Scientist: The target is a FLYWCH-type domain-containing protein from Polyphaga.

Target sequence: MRSSMSRWKKQARLTDAPTDIKAEDLVQAIKRKQDMPRYIVDGFVFHVNITKGNPPMIYLRCMEYKRLGCHARAAMPATGTIQDIKVLKPHNHPPDYAAEEKIVFVRELKTVALKNPNVPIRTIYTTLSEVYPNAARELPFERIRYKMTRWKRSQD

Starting minibinder sequence: MKALLMPLQTFDDDEIQKALEKLKKNPSKKNLEEAKKAVEEYLASVSGDDAFSARKALALIDEEIAKQ

Co-folded model of the target and the binder:
């Protein structure tokens, strides 16, 4: 079904980023597929596939496209808010309601590691695992340890 | 208290960072309530992952206040 038009009144931004982002920066974000912003709608994770059209639209593809063969697609106006996302094709898999927790967990692990070079990475992981237990269960320390070590080294 | 201080570091908001610094020096109920107010004001202006993080931080602050 079509999404409600009443959501257009929001002032929210897609990434909390400034609204003066240049078009060439968006093109570079598309080229860096692994660093692309991720969008979460009801336990489904999308990434940007392409931005095109007049007026410009951001077209989204399900993150599980390759792994599960999910052909889910969504679109939103480039000037709109996250509430304006419209799912164009359905998912072939159930939602992952821990998806947002996992994204936030990894983001906080990185941020805290960069800001606390004198704190052991295991201590950071253990502490944030208490905050995000479902994410930690799916991402054990041994699977993130190498990334956390590299994050700390890159700042010193 | 460690479980609260680490998530608070991640917010790109001046008032939250001021409240965090006060909590590091003095983890009092007054400073916890100040941090709560700062996170609540931040939450009113954000959505998505930032709102998720803010709601989690509020829950942690409430848990610490209840330990008074």
């Amino acid at each position: 079904m079509r999404s409600s038009m009443s959501r257009w009144k929001k002032q929210a931004r897609l990434t909390d980023a400034p609204t003066d982002i240049k078009a060439e920066d968006l093109v570079q974000a598309i080229k860096r597929k692994q660093d692309m912003p991720r969008y979460i709608v009801d336990g489904f994770v999308f990434h940007v596939n392409i931005t095109k059209g007049n007026p410009p639209m951001i077209y989204l593809r399900c993150m599980e496209y390759k792994r599960l063969g999910c052909h889910a697609r969504a679109a939103m106006p480039a000037t709109g808010t996250i509430q304006d996302i419209k799912v164009l094709k359905p998912h072939n898999h159930p939602p992952d309601y821990a998806a947002e927790e996992k994204i936030v967990f990894v983001r906080e692990l990185k941020t805290v590691a960069l800001k606390n070079p004198n704190v052991p990475i295991r201590t950071i992981y253990t502490t944030l695992s208490e905050v995000y237990p479902n994410a930690a269960r799916e991402l054990p320390f041994e699977r993130i340890r190498y990334k956390m070590t590299r994050w700390k080294r890159s700042q010193d | 208290m460690k479980a609260l201080l680490m998530p608070l570091q991640t917010f790109d908001d001046d008032e939250i960072q001021k409240a965090l610094e006060k909590l590091k020096k003095n983890p009092s109920k007054k400073n916890l309530e100040e941090a709560k107010k700062a996170v609540e004001e931040y939450l009113a202006s954000v959505s998505g992952d930032d709102a998720f993080s803010a709601r989690k931080a509020l829950a942690l602050i409430d848990e610490e206040i209840a330990k008074q």

Colleague: All structures and binding effects here come from computation, not measurement.

Scientist: True or false: V46E is predicted to bind less tightly than the starting binder, our reference.

Colleague: True, far less tightly. The binder's Val46 sits in a loop without steady target contact, yet with glutamate there is no reliable binding arrangement. The contacts don't explain the loss.

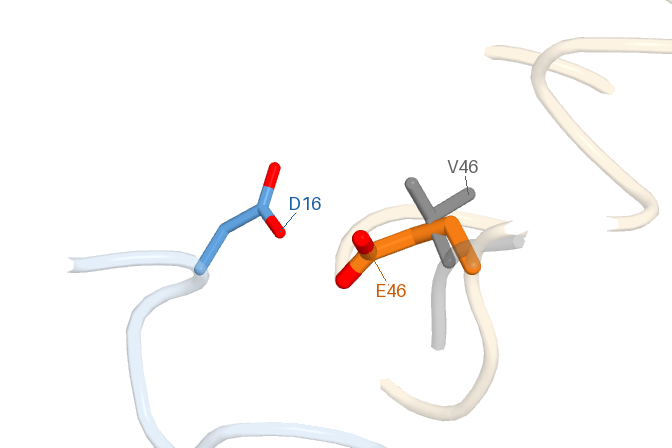
V46E in the reference's pose near target Asp16, with the old side chain gray, the new one orange and the target blue. Dashes in these pictures mark polar contacts in a single prediction; the description keeps to bonds found in a majority of the models.

Scientist: Can T10F/D49R/D50K be regarded as beneficial?

Colleague: No, it is predicted to be very detrimental, leaving no credible complex. In the reference, Thr10 in helix 1 rests against target Glu108 and Thr111. In helix 4, Asp49 touches target Val104 near Glu100, and Asp50 forms a salt bridge with target Arg107. Lysine would turn that attraction into repulsion, though any of these mutations could be responsible.

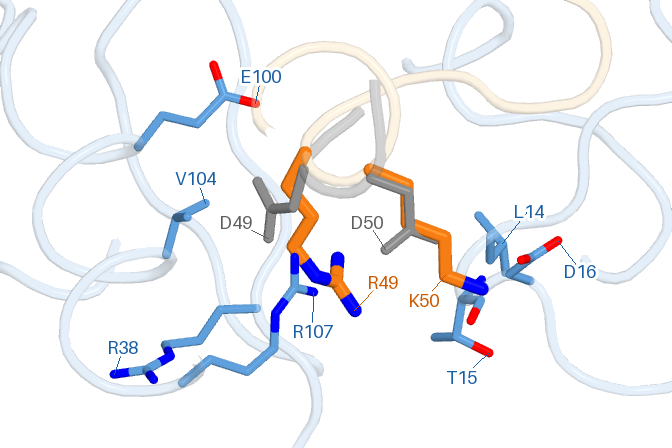
D49R/D50K in the reference's pose, with target Glu100, Val104 and Arg107.

Scientist: How would you describe the impact of M6W/F52Y?

Colleague: Strongly negative, the prediction says. Met6 in helix 1 lies on a largely nonpolar target patch of Val112, Ile124, Thr127 and Leu128, while Phe52 in helix 4 meets target Glu100, Glu101 and Val104. With both enlarged, the binder cannot be placed reliably, and their effects can't be separated.

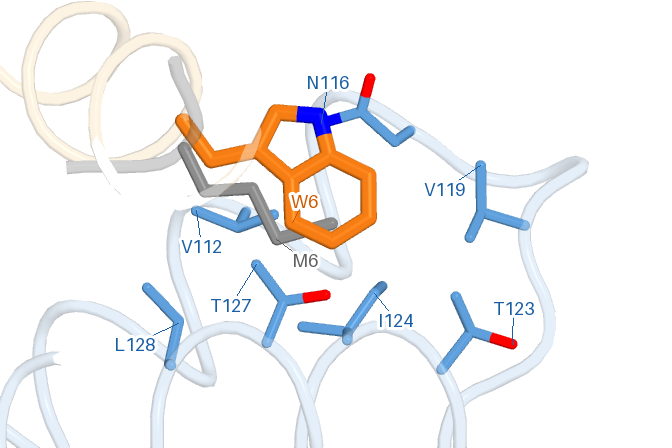
M6W with target Val112, Ile124, Thr127 and Leu128.

Scientist: True or false: A3I/Q9D weakens predicted binding.

Colleague: True, severely, and no convincing complex emerges. In helix 1, Ala3 only grazes the target, but Gln9 hydrogen-bonds to target Asn116 and, through its backbone, to Lys115. A shorter, charged aspartate may disturb that arrangement, although A3I could contribute.

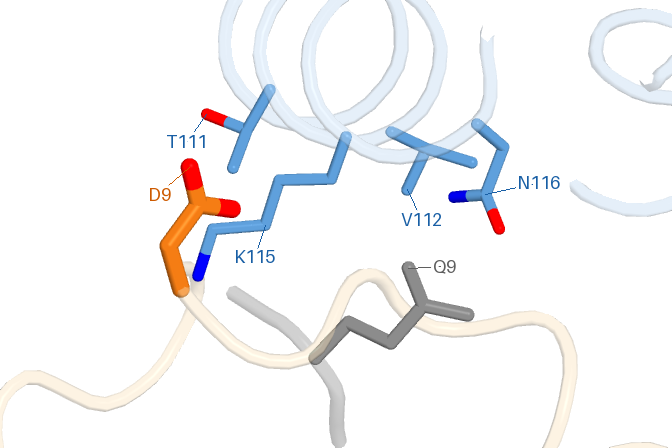
Q9D in the reference's pose, with target Lys115 and Asn116.

Scientist: Can M6N be considered helpful?

Colleague: No, modelled binding is far worse, with no dependable placement. Methionine offers a long, nonpolar side chain to target Val112, Ile124 and Leu128. Asparagine is short and polar, so it probably covers them poorly and gives up water without finding hydrogen-bond partners.

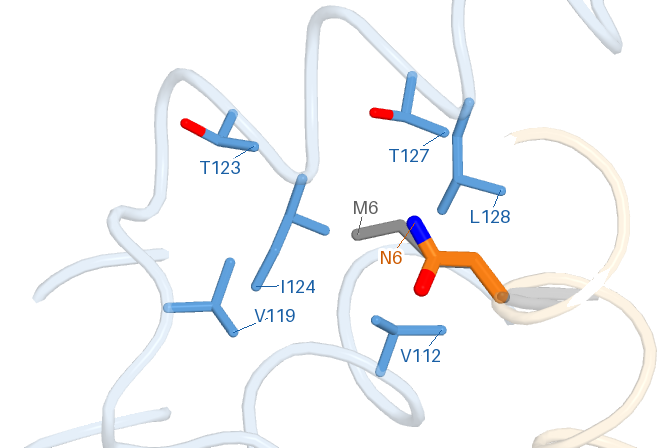
M6N in the reference's pose, with target Val112, Ile124 and Leu128.

Scientist: What is the impact of R55K/A66K?

Colleague: Very negative, as computed. Neither helix 4 position touches the target consistently in the reference, yet the design has no trustworthy docking. The contacts offer no explanation.

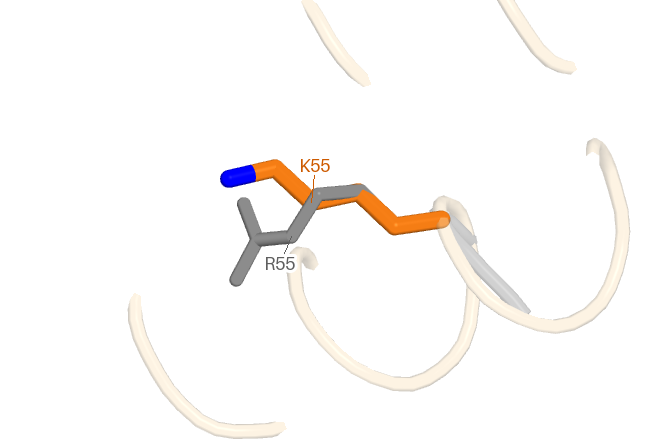
R55K in the reference's pose, with no target residue close enough to draw.

Scientist: True or false: A3W/M6Y/T10N is expected to bind less tightly than the reference.

Colleague: True, by a wide margin, and its position on the target is uncertain. This alters much of helix 1's binding face: Ala3 at the edge near target Thr127, Met6 on the nonpolar patch, and Thr10 against target Glu108 and Thr111. No single mutation can be blamed.

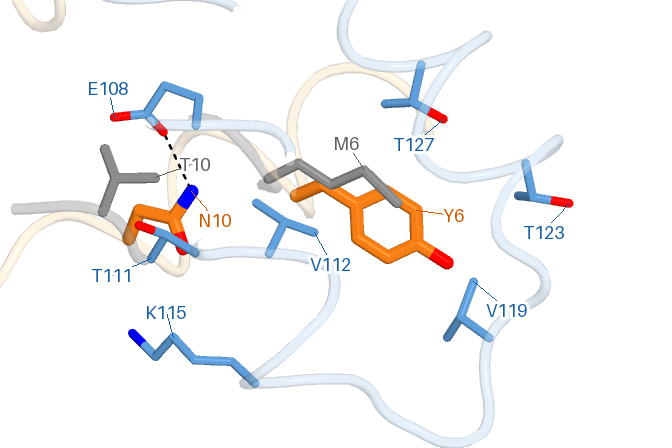
M6Y/T10N with target Glu108, Thr111, Val112 and Thr127.

Scientist: Can F52V/K56E be regarded as beneficial?

Colleague: No, it is predicted to be highly detrimental, with no reliable complex. Valine offers target Val104 less surface than the Phe52 ring does. Lys56, also in helix 4, lies along target Val131 and Tyr132 and hydrogen-bonds to the Val131 backbone. A glutamate side chain cannot donate that bond, so both mutations plausibly cost something.

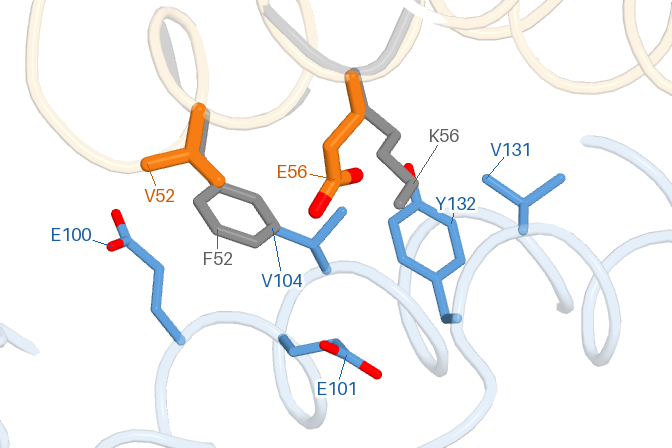
F52V/K56E in the reference's pose, with target Val104, Val131 and Tyr132.

Scientist: How would you describe the effect of S53Q?

Colleague: Sharply negative in the prediction. Ser53 in helix 4 hydrogen-bonds to target Arg107, whereas the glutamine design finds no convincing fit. Glutamine can form hydrogen bonds too, so its extra length may be the problem.

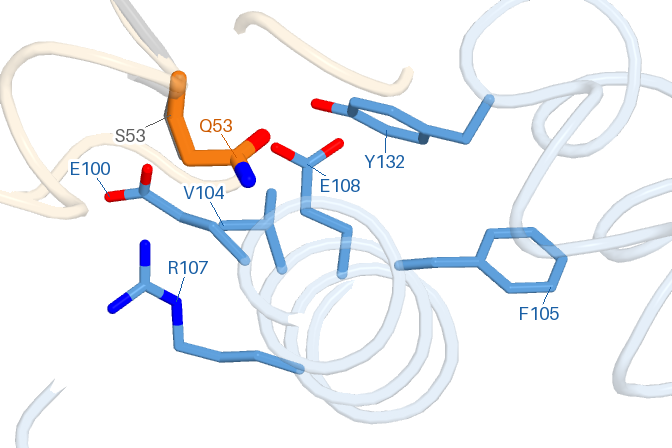
S53Q in the reference's pose, with target Val104, Arg107 and Glu108.

Scientist: True or false: K56I/L60I lowers predicted affinity.

Colleague: True, greatly, leaving the binding arrangement unresolved. The binder's Lys56 and Leu60 both lean on target Val131. Isoleucine cannot make lysine's side-chain hydrogen bond, and it branches close to the backbone, which could alter packing at either position in helix 4.

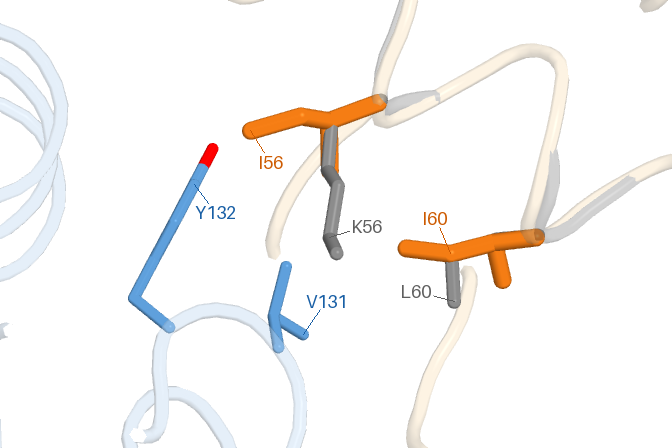
K56I/L60I in the reference's pose, with target Val131 and Tyr132.

Scientist: Can S47L be called beneficial?

Colleague: No, it is predicted to be inconsequential. Neither serine nor leucine at this binder loop position keeps contact with the target, so the added nonpolar surface apparently goes unused. The starting binder remains the reference.

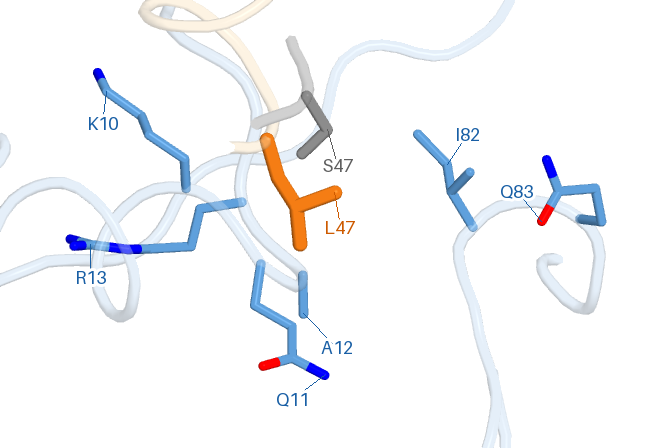
S47L with target Lys10, Gln11, Ala12 and Arg13.

Scientist: How would you describe the impact of D49N?

Colleague: Positive, by the prediction, and this design becomes the reference. Asp49 in helix 4 holds a negative charge close to target Glu100. Asparagine is similar in size but neutral: it keeps the contact with target Val104 and makes a backbone hydrogen bond to Glu100. The likely benefit is relief from repulsion with little change in shape.

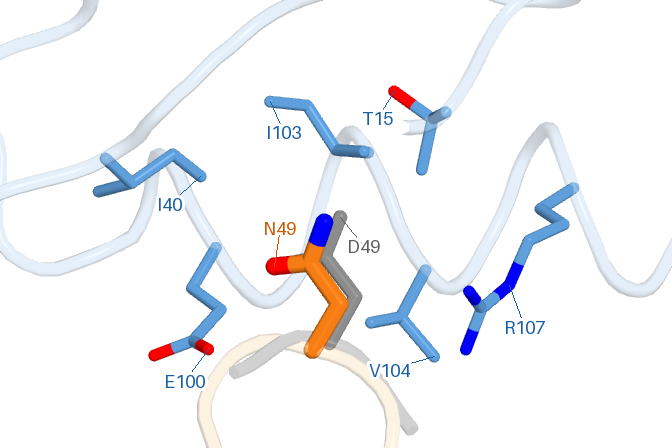
D49N with target Glu100, Val104 and Arg107.

Scientist: True or false: adding K2L/L20N/E41S weakens predicted binding.

Colleague: False; modelled binding is tighter, and all three join D49N in the reference. Lys2 in helix 1 only brushes target Thr127, whereas leucine settles against it, and the binder's Gln9 gains packing against target Lys115. Binder positions 20 and 41, in helices 2 and 3, have no lasting target contact before or after. Leucine meeting threonine's methyl group is a plausible cause, but no design isolates it.

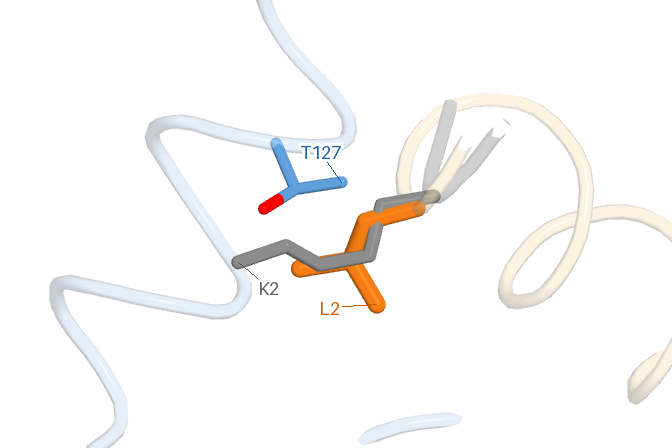
K2L with target Thr127.

Scientist: Can M6F/P7V be regarded as beneficial?

Colleague: Yes, it improves predicted binding, and both mutations enter the reference. Phe6 keeps methionine's contacts with target Val112, Ile124 and Thr127. Val7 keeps proline's contact with target Val131 but loses Leu128. Elsewhere, the binder's Ser53 gains a hydrogen bond to target Glu108, while Lys56 loses its bond to the Val131 backbone. A rigid ring may cover the patch better, and replacing proline may regularize helix 1, but the credit can't be divided.

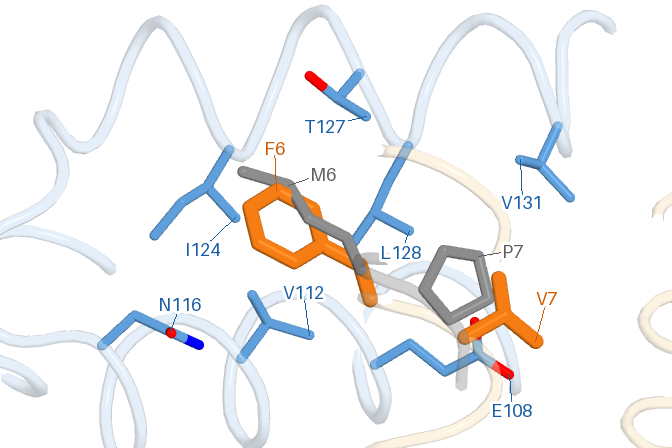
M6F/P7V with target Val112, Ile124, Thr127, Leu128 and Val131.

Scientist: What impact does V7Y/T10Y have?

Colleague: A strongly negative one, as modelled, with no credible complex. The binder's Val7 sits against target Val131, and Thr10 against target Glu108 and Thr111. Two large rings in place of these compact side chains may hold helix 1 away from the target.

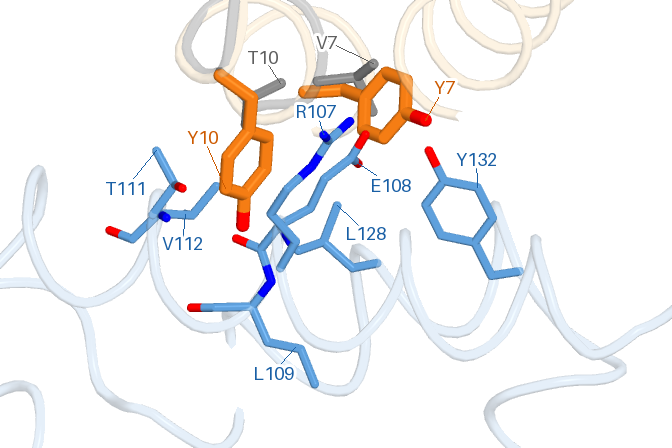
V7Y/T10Y in the reference's pose, with target Glu108, Thr111, Leu128 and Tyr132.

Scientist: True or false: F6I/T10W is expected to bind less tightly than the reference.

Colleague: True, it is predicted to bind less tightly. Ile6 keeps target Val112 and Thr127 but trades Ile124 for Leu128, and Trp10 adds target Arg107 to threonine's contacts. The binder's Lys56 regains its bond to the Val131 backbone, but Gln9 and Asn49 lose their packing against target Lys115 and Val104, respectively. The pair seems to shift the fit, gaining some contacts at the expense of others.

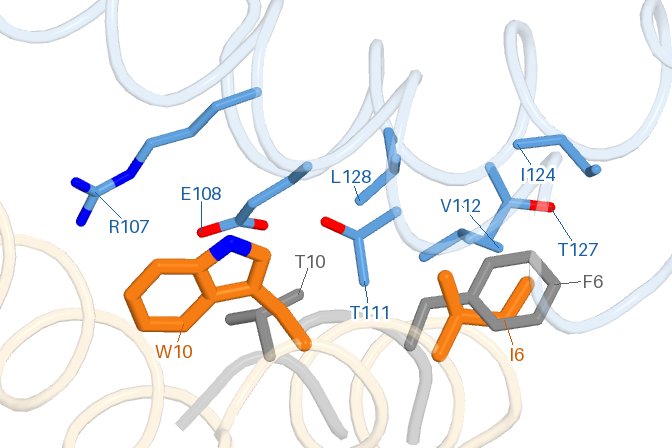
F6I/T10W with target Arg107, Val112, Ile124 and Leu128.

Scientist: Can L2R/D14K be considered helpful?

Colleague: No, computed binding is about the same, so the reference stays. Arg2 touches target Thr127 as leucine does, perhaps using the nonpolar stretch of its side chain. Position 14 in the binder's helix 2 makes no steady contact with either charge.

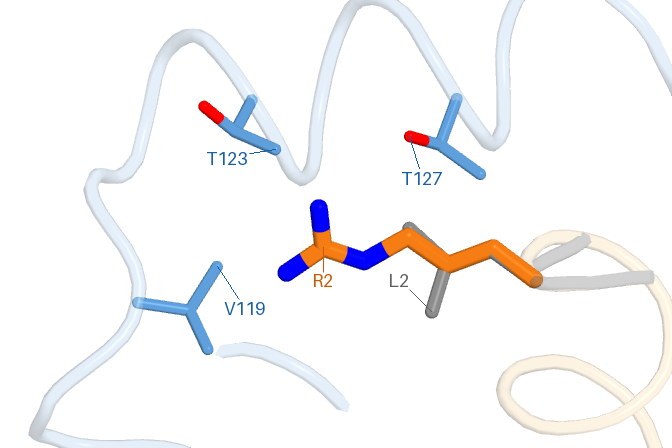
L2R with target Thr127, the reference overlaid on the new pose.

Scientist: How would you describe the impact of F6Y/D14E?

Colleague: Negligible, according to the prediction, and neither is kept. Tyr6 meets target Val112, Ile124 and Thr127 just as phenylalanine does, and the binder's Glu14 remains unengaged. Tyrosine is evidently tolerated here, so the loss with A3W/M6Y/T10N may reflect its other mutations or the earlier background.

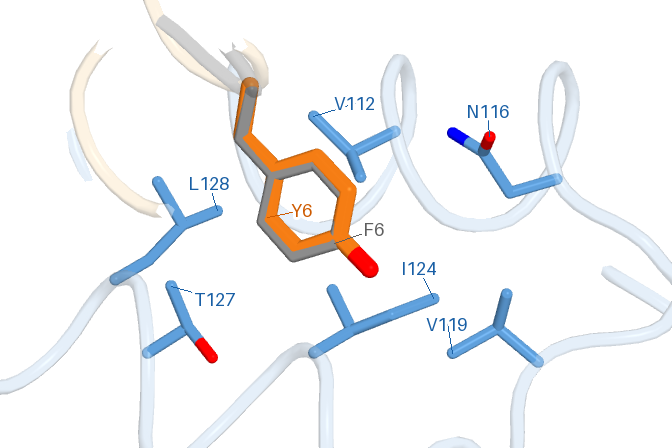
F6Y with target Val112, Ile124 and Thr127, the reference overlaid on the new pose.

Scientist: Which design is best overall?

Colleague: The one carrying K2L/M6F/P7V/L20N/E41S/D49N. It is predicted to bind far better than the starting binder, with a confidently modelled interface.

Its sequence: MLALLFVLQTFDDDEIQKANEKLKKNPSKKNLEEAKKAVESYLASVSGNDAFSARKALALIDEEIAKQ

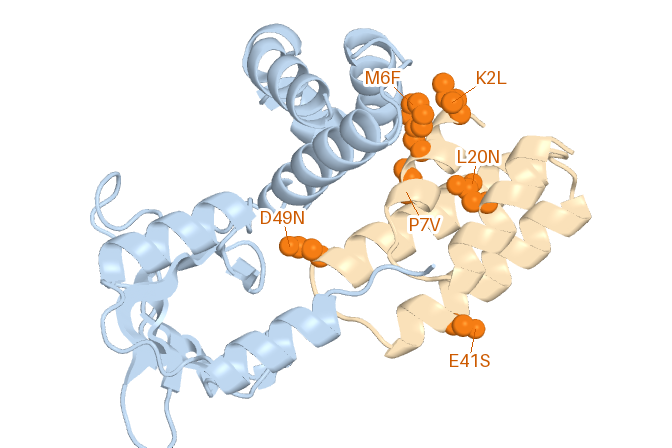
The whole final complex, with the target pale blue, the binder pale orange and side chains that differ from the start as orange spheres.

Scientist: What does this target want from a binder?

Colleague: The predictions favor an interface carried by helices 1 and 4. On helix 1, they favor a sizeable, mostly nonpolar residue at position 6, such as phenylalanine or tyrosine, over target Val112, Ile124 and Thr127. Leucine or arginine at position 2 reaches target Thr127, compact Val7 and Thr10 fit alongside, and Gln9 hydrogen-bonds to target Lys115 and Asn116.

On helix 4, they favor neutral asparagine at position 49 near target Glu100, acidic Asp50 opposite target Arg107, and small Ser53 bonding to target Arg107 and Glu108. The binder's Phe52 ring covers target Val104 and its neighbours, while Lys56 and Leu60 lay their carbon chains against target Val131.

They disfavor a short polar residue at position 6, glutamine at 53 and glutamate at 46. Designs with large rings at position 10, reversed charges at 49 and 50, or replacements for Gln9, Phe52 or Lys56 also fare worse, though that evidence comes from combined mutations. Even positions without steady target contact are not always free to change.